# Reshaping a nanobody against Kif4, swap by swap

Our target is the Kif4 protein from Symbiodinium.

Target sequence: MSRAAFRTLGPEDEEEDDPRKHDCKGRLDQREAVFNFKQQKLQTDMEMWFMEAVPEIFGASDSDDLDESLQEDAQAEIIEKICSTGDCEAMRQTLLDWLAQCPDPHRRDDFVGKAVSMALKVNMAGRSQK

Starting nanobody: QVQLVESGGGLVQPGGSLRLSCAASGFTFSERPMSWVRQAPGEGFEWVSSISKSGRVIDGDSAKGRFTTSRDDAKNTLYLQMSNLQPEDTGVYYCATRTGDDPFDFGFSWGQGTQVTVSS

This is the structural model for those sequences.
């Protein structure tokens, strides 16, 4: 199996998509999510992204300085939860509740919007993988 | 441009050991977390481990007790020492890191992978 095009994966749009303005497009059917290659790769990328980004929004250099509820085991649980949810508002609320301690609401809201966008991509990959 | 090249894979008997390397270039290696990910034949990706820029290692379930992740910032190289390998560890092992300079931008670069085959 080849990953030849992987290094060209683009970042998110440069507008730093305002998560509060991106309406969720309908609900994803959770029962149509099938074990698939693309979906799992995107979720793995998301796990790696959280590992770096969550400490950053709290001004920490890594997870050692964070409350245990924000460390990698909890991150993995949150990612699994939002990627299995078909409702963007539920994803957003889950993340906001989880990050309630964040001292910088601007950075928190930006992170939440990107995380919701990525969780939607994971869900869509599960439905369109064939 | 982020470039990652894995090496050190091969054929090994159950219970054996291998040391994988990932040579990195095109970014400031010492400022970026690095990860190992694997894919068994016909299966999805499984996160194996990550190491922060400060050297803190976070192991996935498959790595606990058997694999050791380390980095050498002077050599721009990430390592995975695997021991007590079993047939379930067969797969392609990739290293990965963030593509861009901004940790809030999503985008990961993966190497081409190195094949590990555990078979008697």
């Amino acid at each position: 199996m080849s990953r030849a095009a992987f290094r060209t994966l683009g970042p998110e749009d440069e507008e730093e998509d305002d998560p509060r303005k991106h309406d969720c497009k309908g609900r994803l059917d959770q029962r149509e999510a099938v074990f698939n290659f693309k979906q799992q790769k995107l979720q793995t990328d998301m796990e790696m992204w959280f590992m770096e980004a969550v400490p950053e929004i709290f001004g920490a250099s890594d997870s050692d300085d964070l409350d245990e509820s924000l460390q990698e085991d909890a991150q993995a649980e949150i990612i699994e939860k939002i990627c299995s949810t078909g409702d963007c508002e539920a994803m957003r609320q889950t993340l906001l509740d989880w990050l309630a301690q964040c001292p910088d609401p601007h950075r928190r809201d930006d992170f939440v919007g990107k995380a919701v966008s990525m969780a939607l991509k994971v869900n869509m990959a599960g439905r369109s993988q064939k | 441009q982020v470039q990652l090249v894995e090496s050190g894979g091969g054929l090994v008997q159950p219970g054996g050991s291998l040391r994988l390397s990932c040579a990195a270039s095109g970014f400031t290696f010492s400022e970026r977390p690095m990860s190992w990910v694997r894919q068994a034949p016909g299966e999805g990706f499984e996160w194996v481990s990550s190491i922060s820029k400060s050297g803190r290692v976070i192991d996935g379930d498959s790595a606990k007790g058997r694999f050791t992740t380390s980095r050498d910032d002077a050599k721009n190289t990430l390592y995975l020492q695997m021991s007590n390998l079993q047939p379930e560890d067969t797969g392609v092992y990739y290293c990965a890191t963030r593509t861009g300079d901004d940790p809030f931008d999503f985008g990961f670069s993966w190497g081409q992978g190195t094949q590990v085959t555990v078979s008697s």

Every structure and binding effect we discuss is computed, and none is measured.

## I58K

We begin in CDR2, numbering sequentially along each chain. The binder's Ile58 rests against the target's Glu72. Adding I58K to the binder should make binding tighter.

The pose shifts, and the lysine keeps that contact while adding salt bridges to the target's Asp62 and Asp64 and a hydrogen bond to its Ser63. A positive charge probably suits this acidic patch. This variant becomes the current lead.

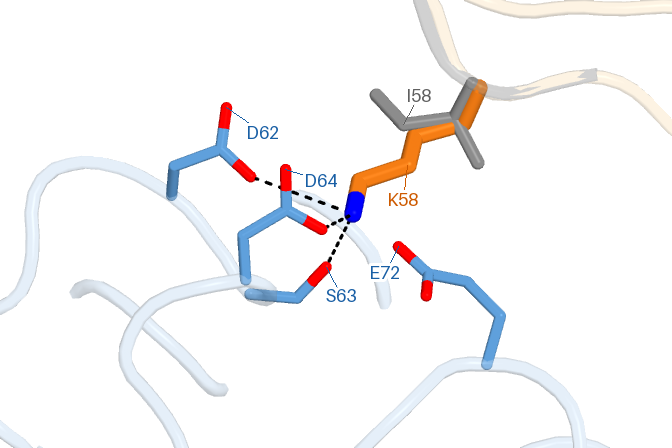
I58K, with the old side chain in gray laid onto the new pose, the new one in orange, and target Asp62, Ser63, Asp64 and Glu72 in blue. In every panel, a dashed line is a polar contact in that particular model; the discussion ignores those that don't recur across predictions.

## S50D/F104K

The binder's Ser50, in CDR2, grazes target Met51. Its Phe104, in CDR3, touches target Ala53, Glu56, Ile57, Arg107 and Lys114. We swap both, and predicted binding worsens.

Asp50 finds no steady partner, while Lys104 touches target Glu56 and makes a backbone hydrogen bond to Trp49. Either new charge could be responsible, and we keep neither.

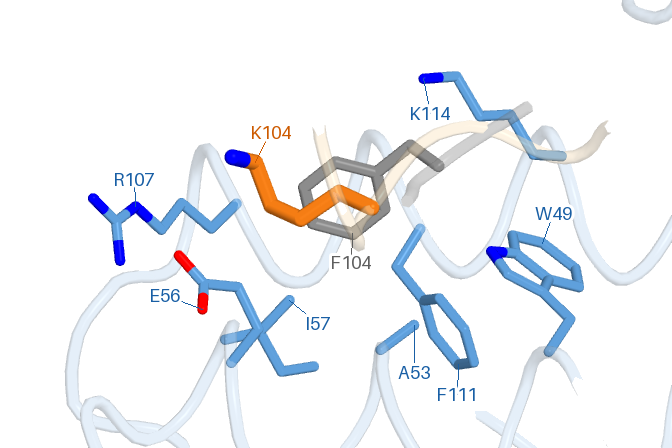
F104K, with target Trp49, Ala53, Glu56, Ile57, Arg107 and Lys114.

## K58Y

Now we put tyrosine in place of the binder's Lys58, which bridges to target Asp62 and Asp64. With K58Y in place, modelled binding is weaker than for the current lead.

The ring touches only target Glu72, as isoleucine did. The lost salt bridges are the likely cost, so lysine stays.

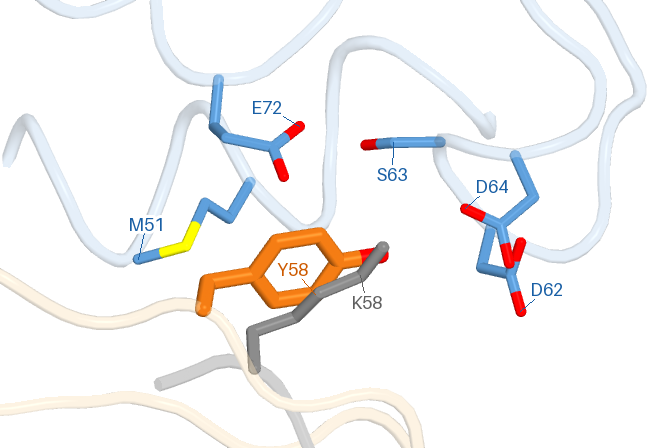
K58Y, with target Asp62, Ser63, Asp64 and Glu72.

## S35D

In CDR1, the binder's Ser35 sits against target Met48. For the S35D variant, we'd expect binding to be far weaker than the current lead's.

No reliable pose emerges, so we have no new contacts to read. Burying a charge beside a greasy methionine may be too costly.

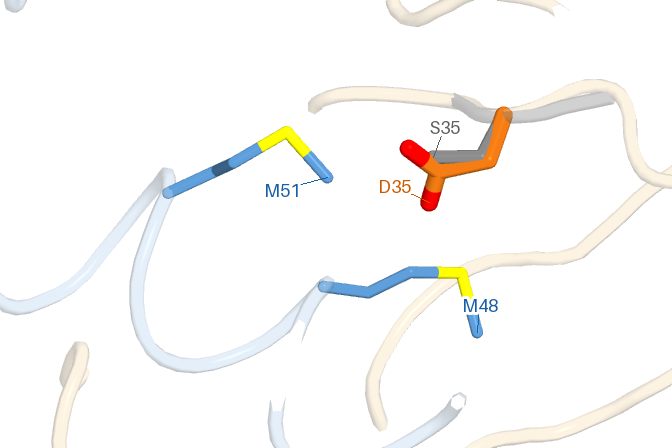
S35D laid onto the earlier design's pose, with target Met48 and Met51.

## F106W

The binder's Phe106, in CDR3, lies across target Asp45, Met46, Trp49 and Met118. Adding F106W should make binding little different.

Tryptophan keeps Trp49 and Met118 and trades the other two for target Lys121. Extra bulk seems to buy nothing, and the current lead stands.

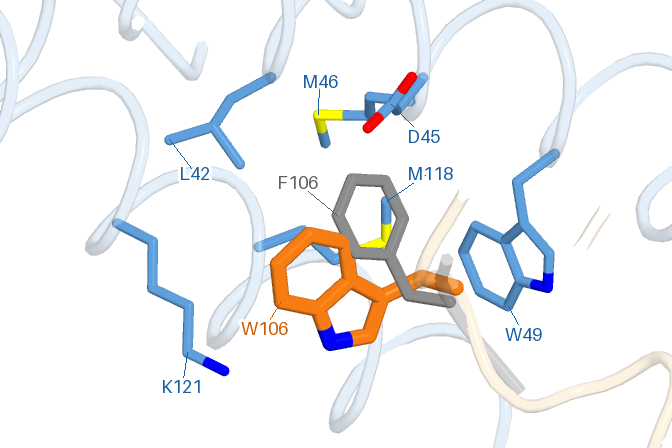
F106W, with target Asp45, Met46, Trp49, Met118 and Lys121.

## F104D/F106L

This step replaces two binder rings: Phe104, whose target partners include Arg107 and Lys114, and Phe106, over target Trp49 and Met118. The predicted consequence is that binding improves.

In a shifted pose, Asp104 makes a backbone hydrogen bond to target Lys121, and Leu106 still covers Trp49 and Met118. An acid may suit this basic neighborhood, although this step cannot separate the swaps. Both join I58K in the current lead.

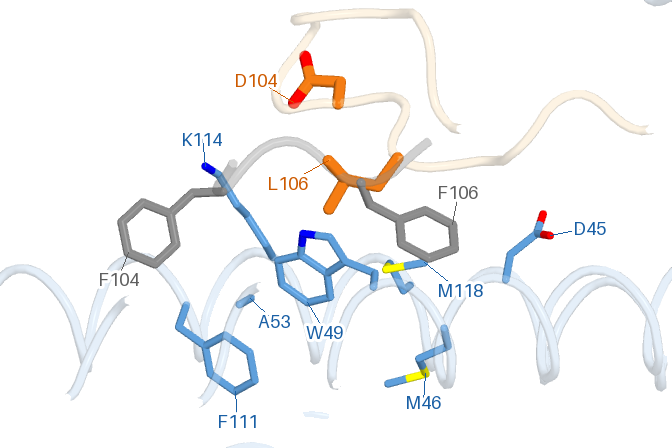
F104D/F106L, with target Trp49, Ala53, Phe111, Lys114 and Met118.

## R56S/F108N

The binder's Arg56, in CDR2, forms a salt bridge with target Asp62. Its Phe108, in CDR3, nestles against target Asp45, Met48 and Trp49. With R56S/F108N in place, computed binding is far weaker than for the current lead.

Ser56 has no stable contact. Asn108 gains backbone hydrogen bonds to target Lys41 and Asp45 but lets go of Trp49. The lost bridge, the lost ring or both could explain the drop.

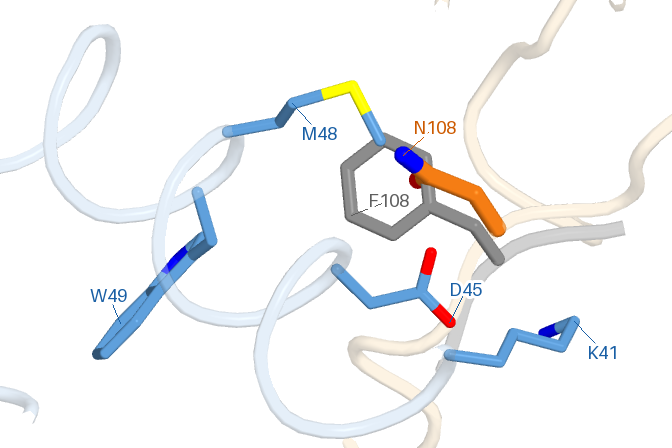
F108N, with target Lys41, Asp45, Met48 and Trp49.

## S109D

The binder's Ser109, in CDR3, has no steady partner on the target. For S109D, we'd expect binding on par with the current lead's.

The pose moves, but aspartate finds no partner either, which may be why it matters so little. We keep serine.

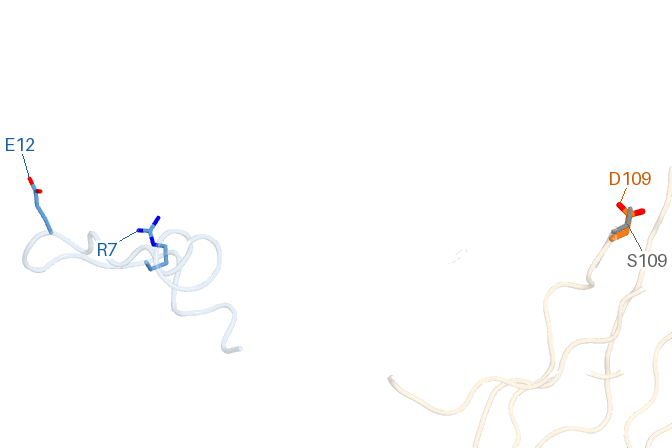
S109D, with target Arg7 and Glu12.

## K58Y on the F104D/F106L background

We return to the binder's Lys58, still bonded to target Asp62, Ser63 and Asp64. Adding K58Y here should make binding far weaker.

Tyrosine leans on target Met51, Ser63 and Glu72 but forms no salt bridges. It loses on both backgrounds, suggesting that charge matters more here than surface contact.

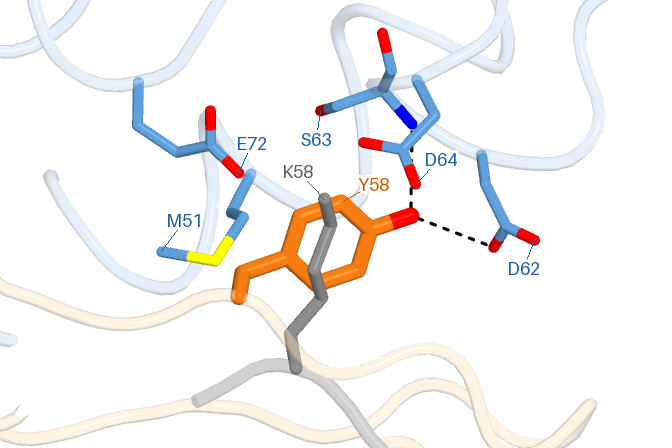
K58Y, with target Met51, Asp62, Ser63, Asp64 and Glu72.

## S35V

Next, valine replaces the binder's Ser35, beside target Met48. In the prediction, binding worsens sharply.

Valine still touches Met48, but the pose shifts: binder Val37 loses that methionine, and binder Lys58 loses its bridge to target Asp62. Since aspartate and valine both fare badly, we might infer that there is little room for anything larger than serine.

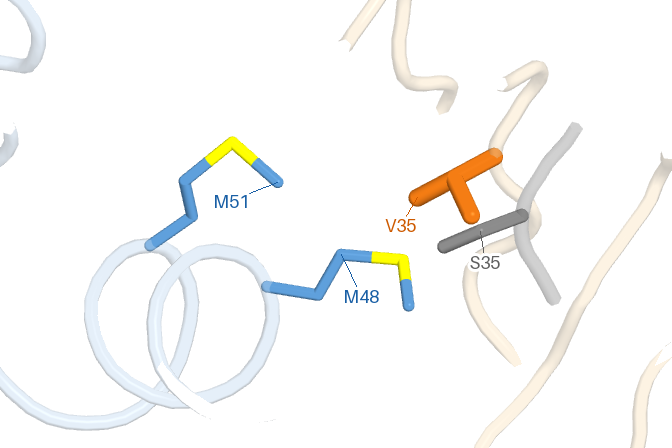
S35V, with target Met48 and Met51.

## L106F/S109D

Here the binder's Leu106, on target Trp49 and Met118, reverts to phenylalanine, and its unpartnered Ser109 becomes aspartate. With both in place, predicted binding is about the same as for the current lead, which we retain.

Phe106 keeps both contacts and adds target Lys114, while Asp109 stays free. Because S109D alone is also neutral, leucine and phenylalanine look interchangeable. That points indirectly to F104D as the source of the earlier gain.

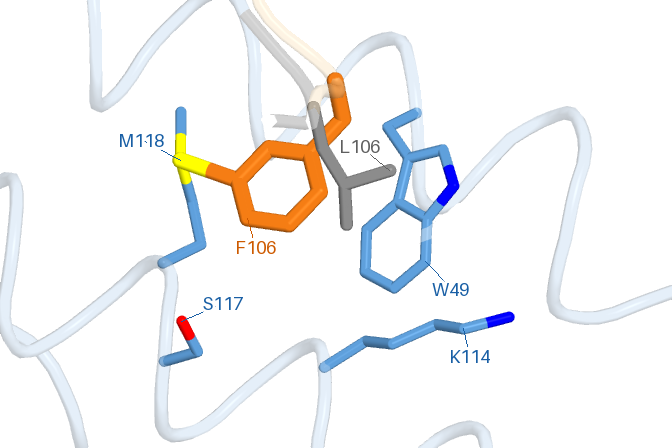
L106F, with target Trp49, Lys114, Ser117 and Met118.

## R56Y/F108Q

We again swap the binder's Arg56, paired with target Asp62, and its Phe108, on target Asp45, Met48 and Trp49. For this variant, we'd expect binding far weaker than the current lead's.

Tyr56 touches target Asp62 and hydrogen-bonds to Asp64, while Gln108 makes the same contacts asparagine did. Both double swaps sacrifice a salt bridge and an aromatic contact with Trp49, and new hydrogen bonds apparently cannot compensate. We still can't say which position matters more.

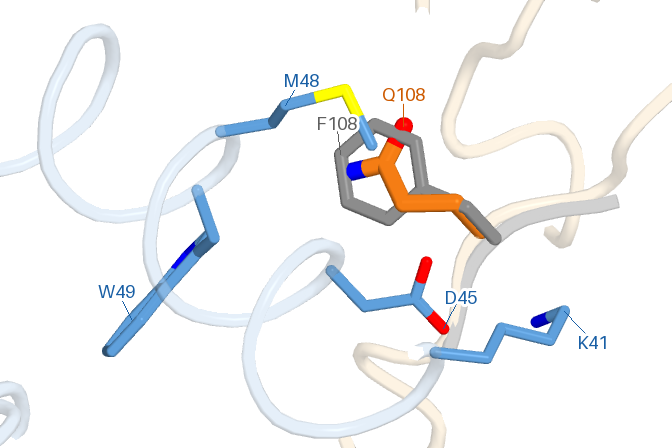
F108Q, with target Lys41, Asp45, Met48 and Trp49.

## P33R

The binder's Pro33, in CDR1, touches target Glu52. Adding P33R should make binding tighter.

Arginine rests against the same glutamate without a salt bridge, and binder Arg98 now sits near the like-charged target Lys114. These contacts don't explain the gain, though a looser attraction to Glu52 is plausible. P33R joins the current lead.

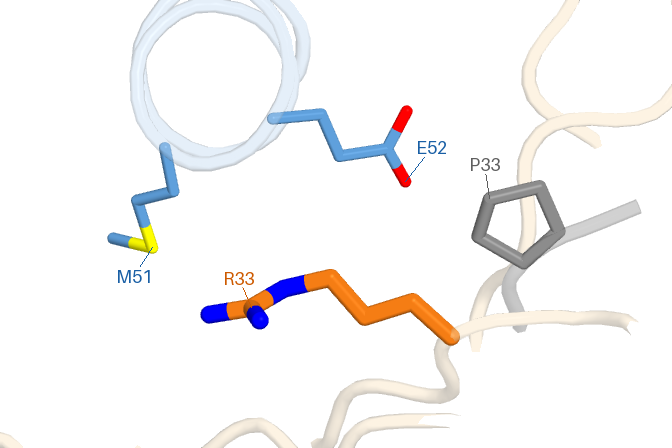
P33R, with target Met51 and Glu52.

## S50I

The binder's Ser50 only brushes target Met51. When it becomes isoleucine, modelled binding worsens.

Isoleucine reaches both Met48 and Met51 on the target, but the pose shifts and other contacts go, including binder Ala96 against Met48. A larger side chain may push its neighbors out of position, so serine stays.

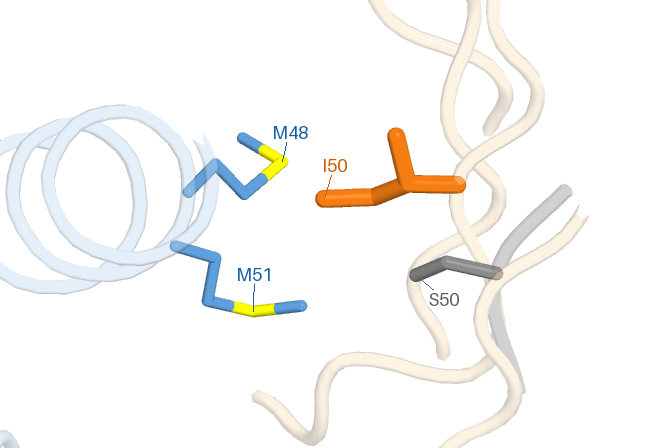
S50I, with target Met48 and Met51.

## R98M

In CDR3, the binder's Arg98 lies against target Trp49, close to the positive Lys114. With R98M in place, predicted binding is far weaker than for the current lead.

Methionine keeps Trp49 and removes the like-charge pairing. Yet the pose shifts, binder Arg33 leaves target Glu52, and binder Asp102 loses its backbone hydrogen bond to Lys114. Arginine may help hold the binding loops in place, and we keep it.

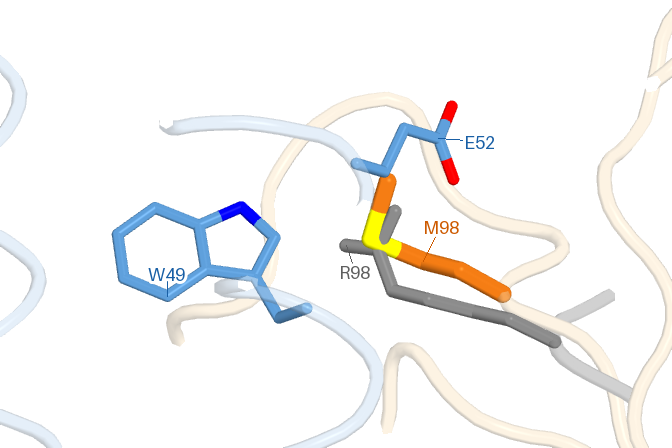
R98M, with target Trp49 and Glu52.

## P33R/I58K/F104D/F106L

Our best design carries these four swaps. It is predicted to bind far better than the starting nanobody, with a confidently modelled interface.

Final sequence: QVQLVESGGGLVQPGGSLRLSCAASGFTFSERRMSWVRQAPGEGFEWVSSISKSGRVKDGDSAKGRFTTSRDDAKNTLYLQMSNLQPEDTGVYYCATRTGDDPDDLGFSWGQGTQVTVSS

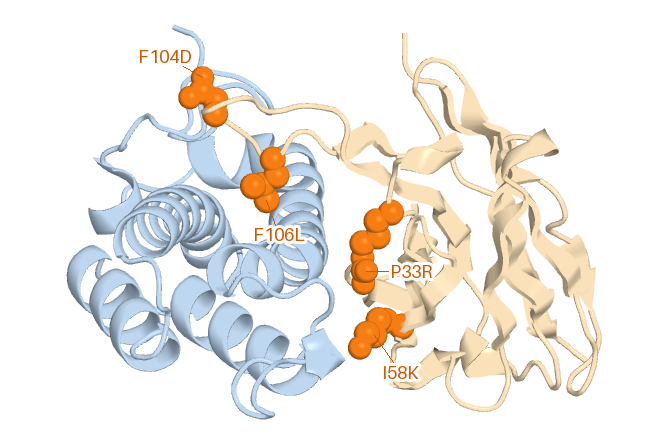
The final complex, with the target in pale blue, the binder in pale orange and the P33R/I58K/F104D/F106L side chains as orange spheres.

So what does this target want? The predictions favor positive charge facing its acids: binder Lys58 at Asp62 and Asp64, binder Arg33 at Glu52, and probably binder Arg56 at Asp62, though we never swap that one alone. They also seem to favor aspartate at binder position 104, even though it has no steady contact in the final model.

The target's helical surface, from Phe37 through Met48, Trp49 and Met51, together with Met118, meets mostly hydrophobic side chains. On the binder, leucine, phenylalanine and tryptophan all appear to serve at 106, and the ring at 108 is probably worth keeping. Framework residues Val37, Phe45, Trp47 and Trp110 also cover this surface, although no step tests them.

The predictions argue against enlarging the binder's Ser35 or Ser50, trading its salt bridges for extra packing, or replacing Arg98 merely because a like charge sits nearby.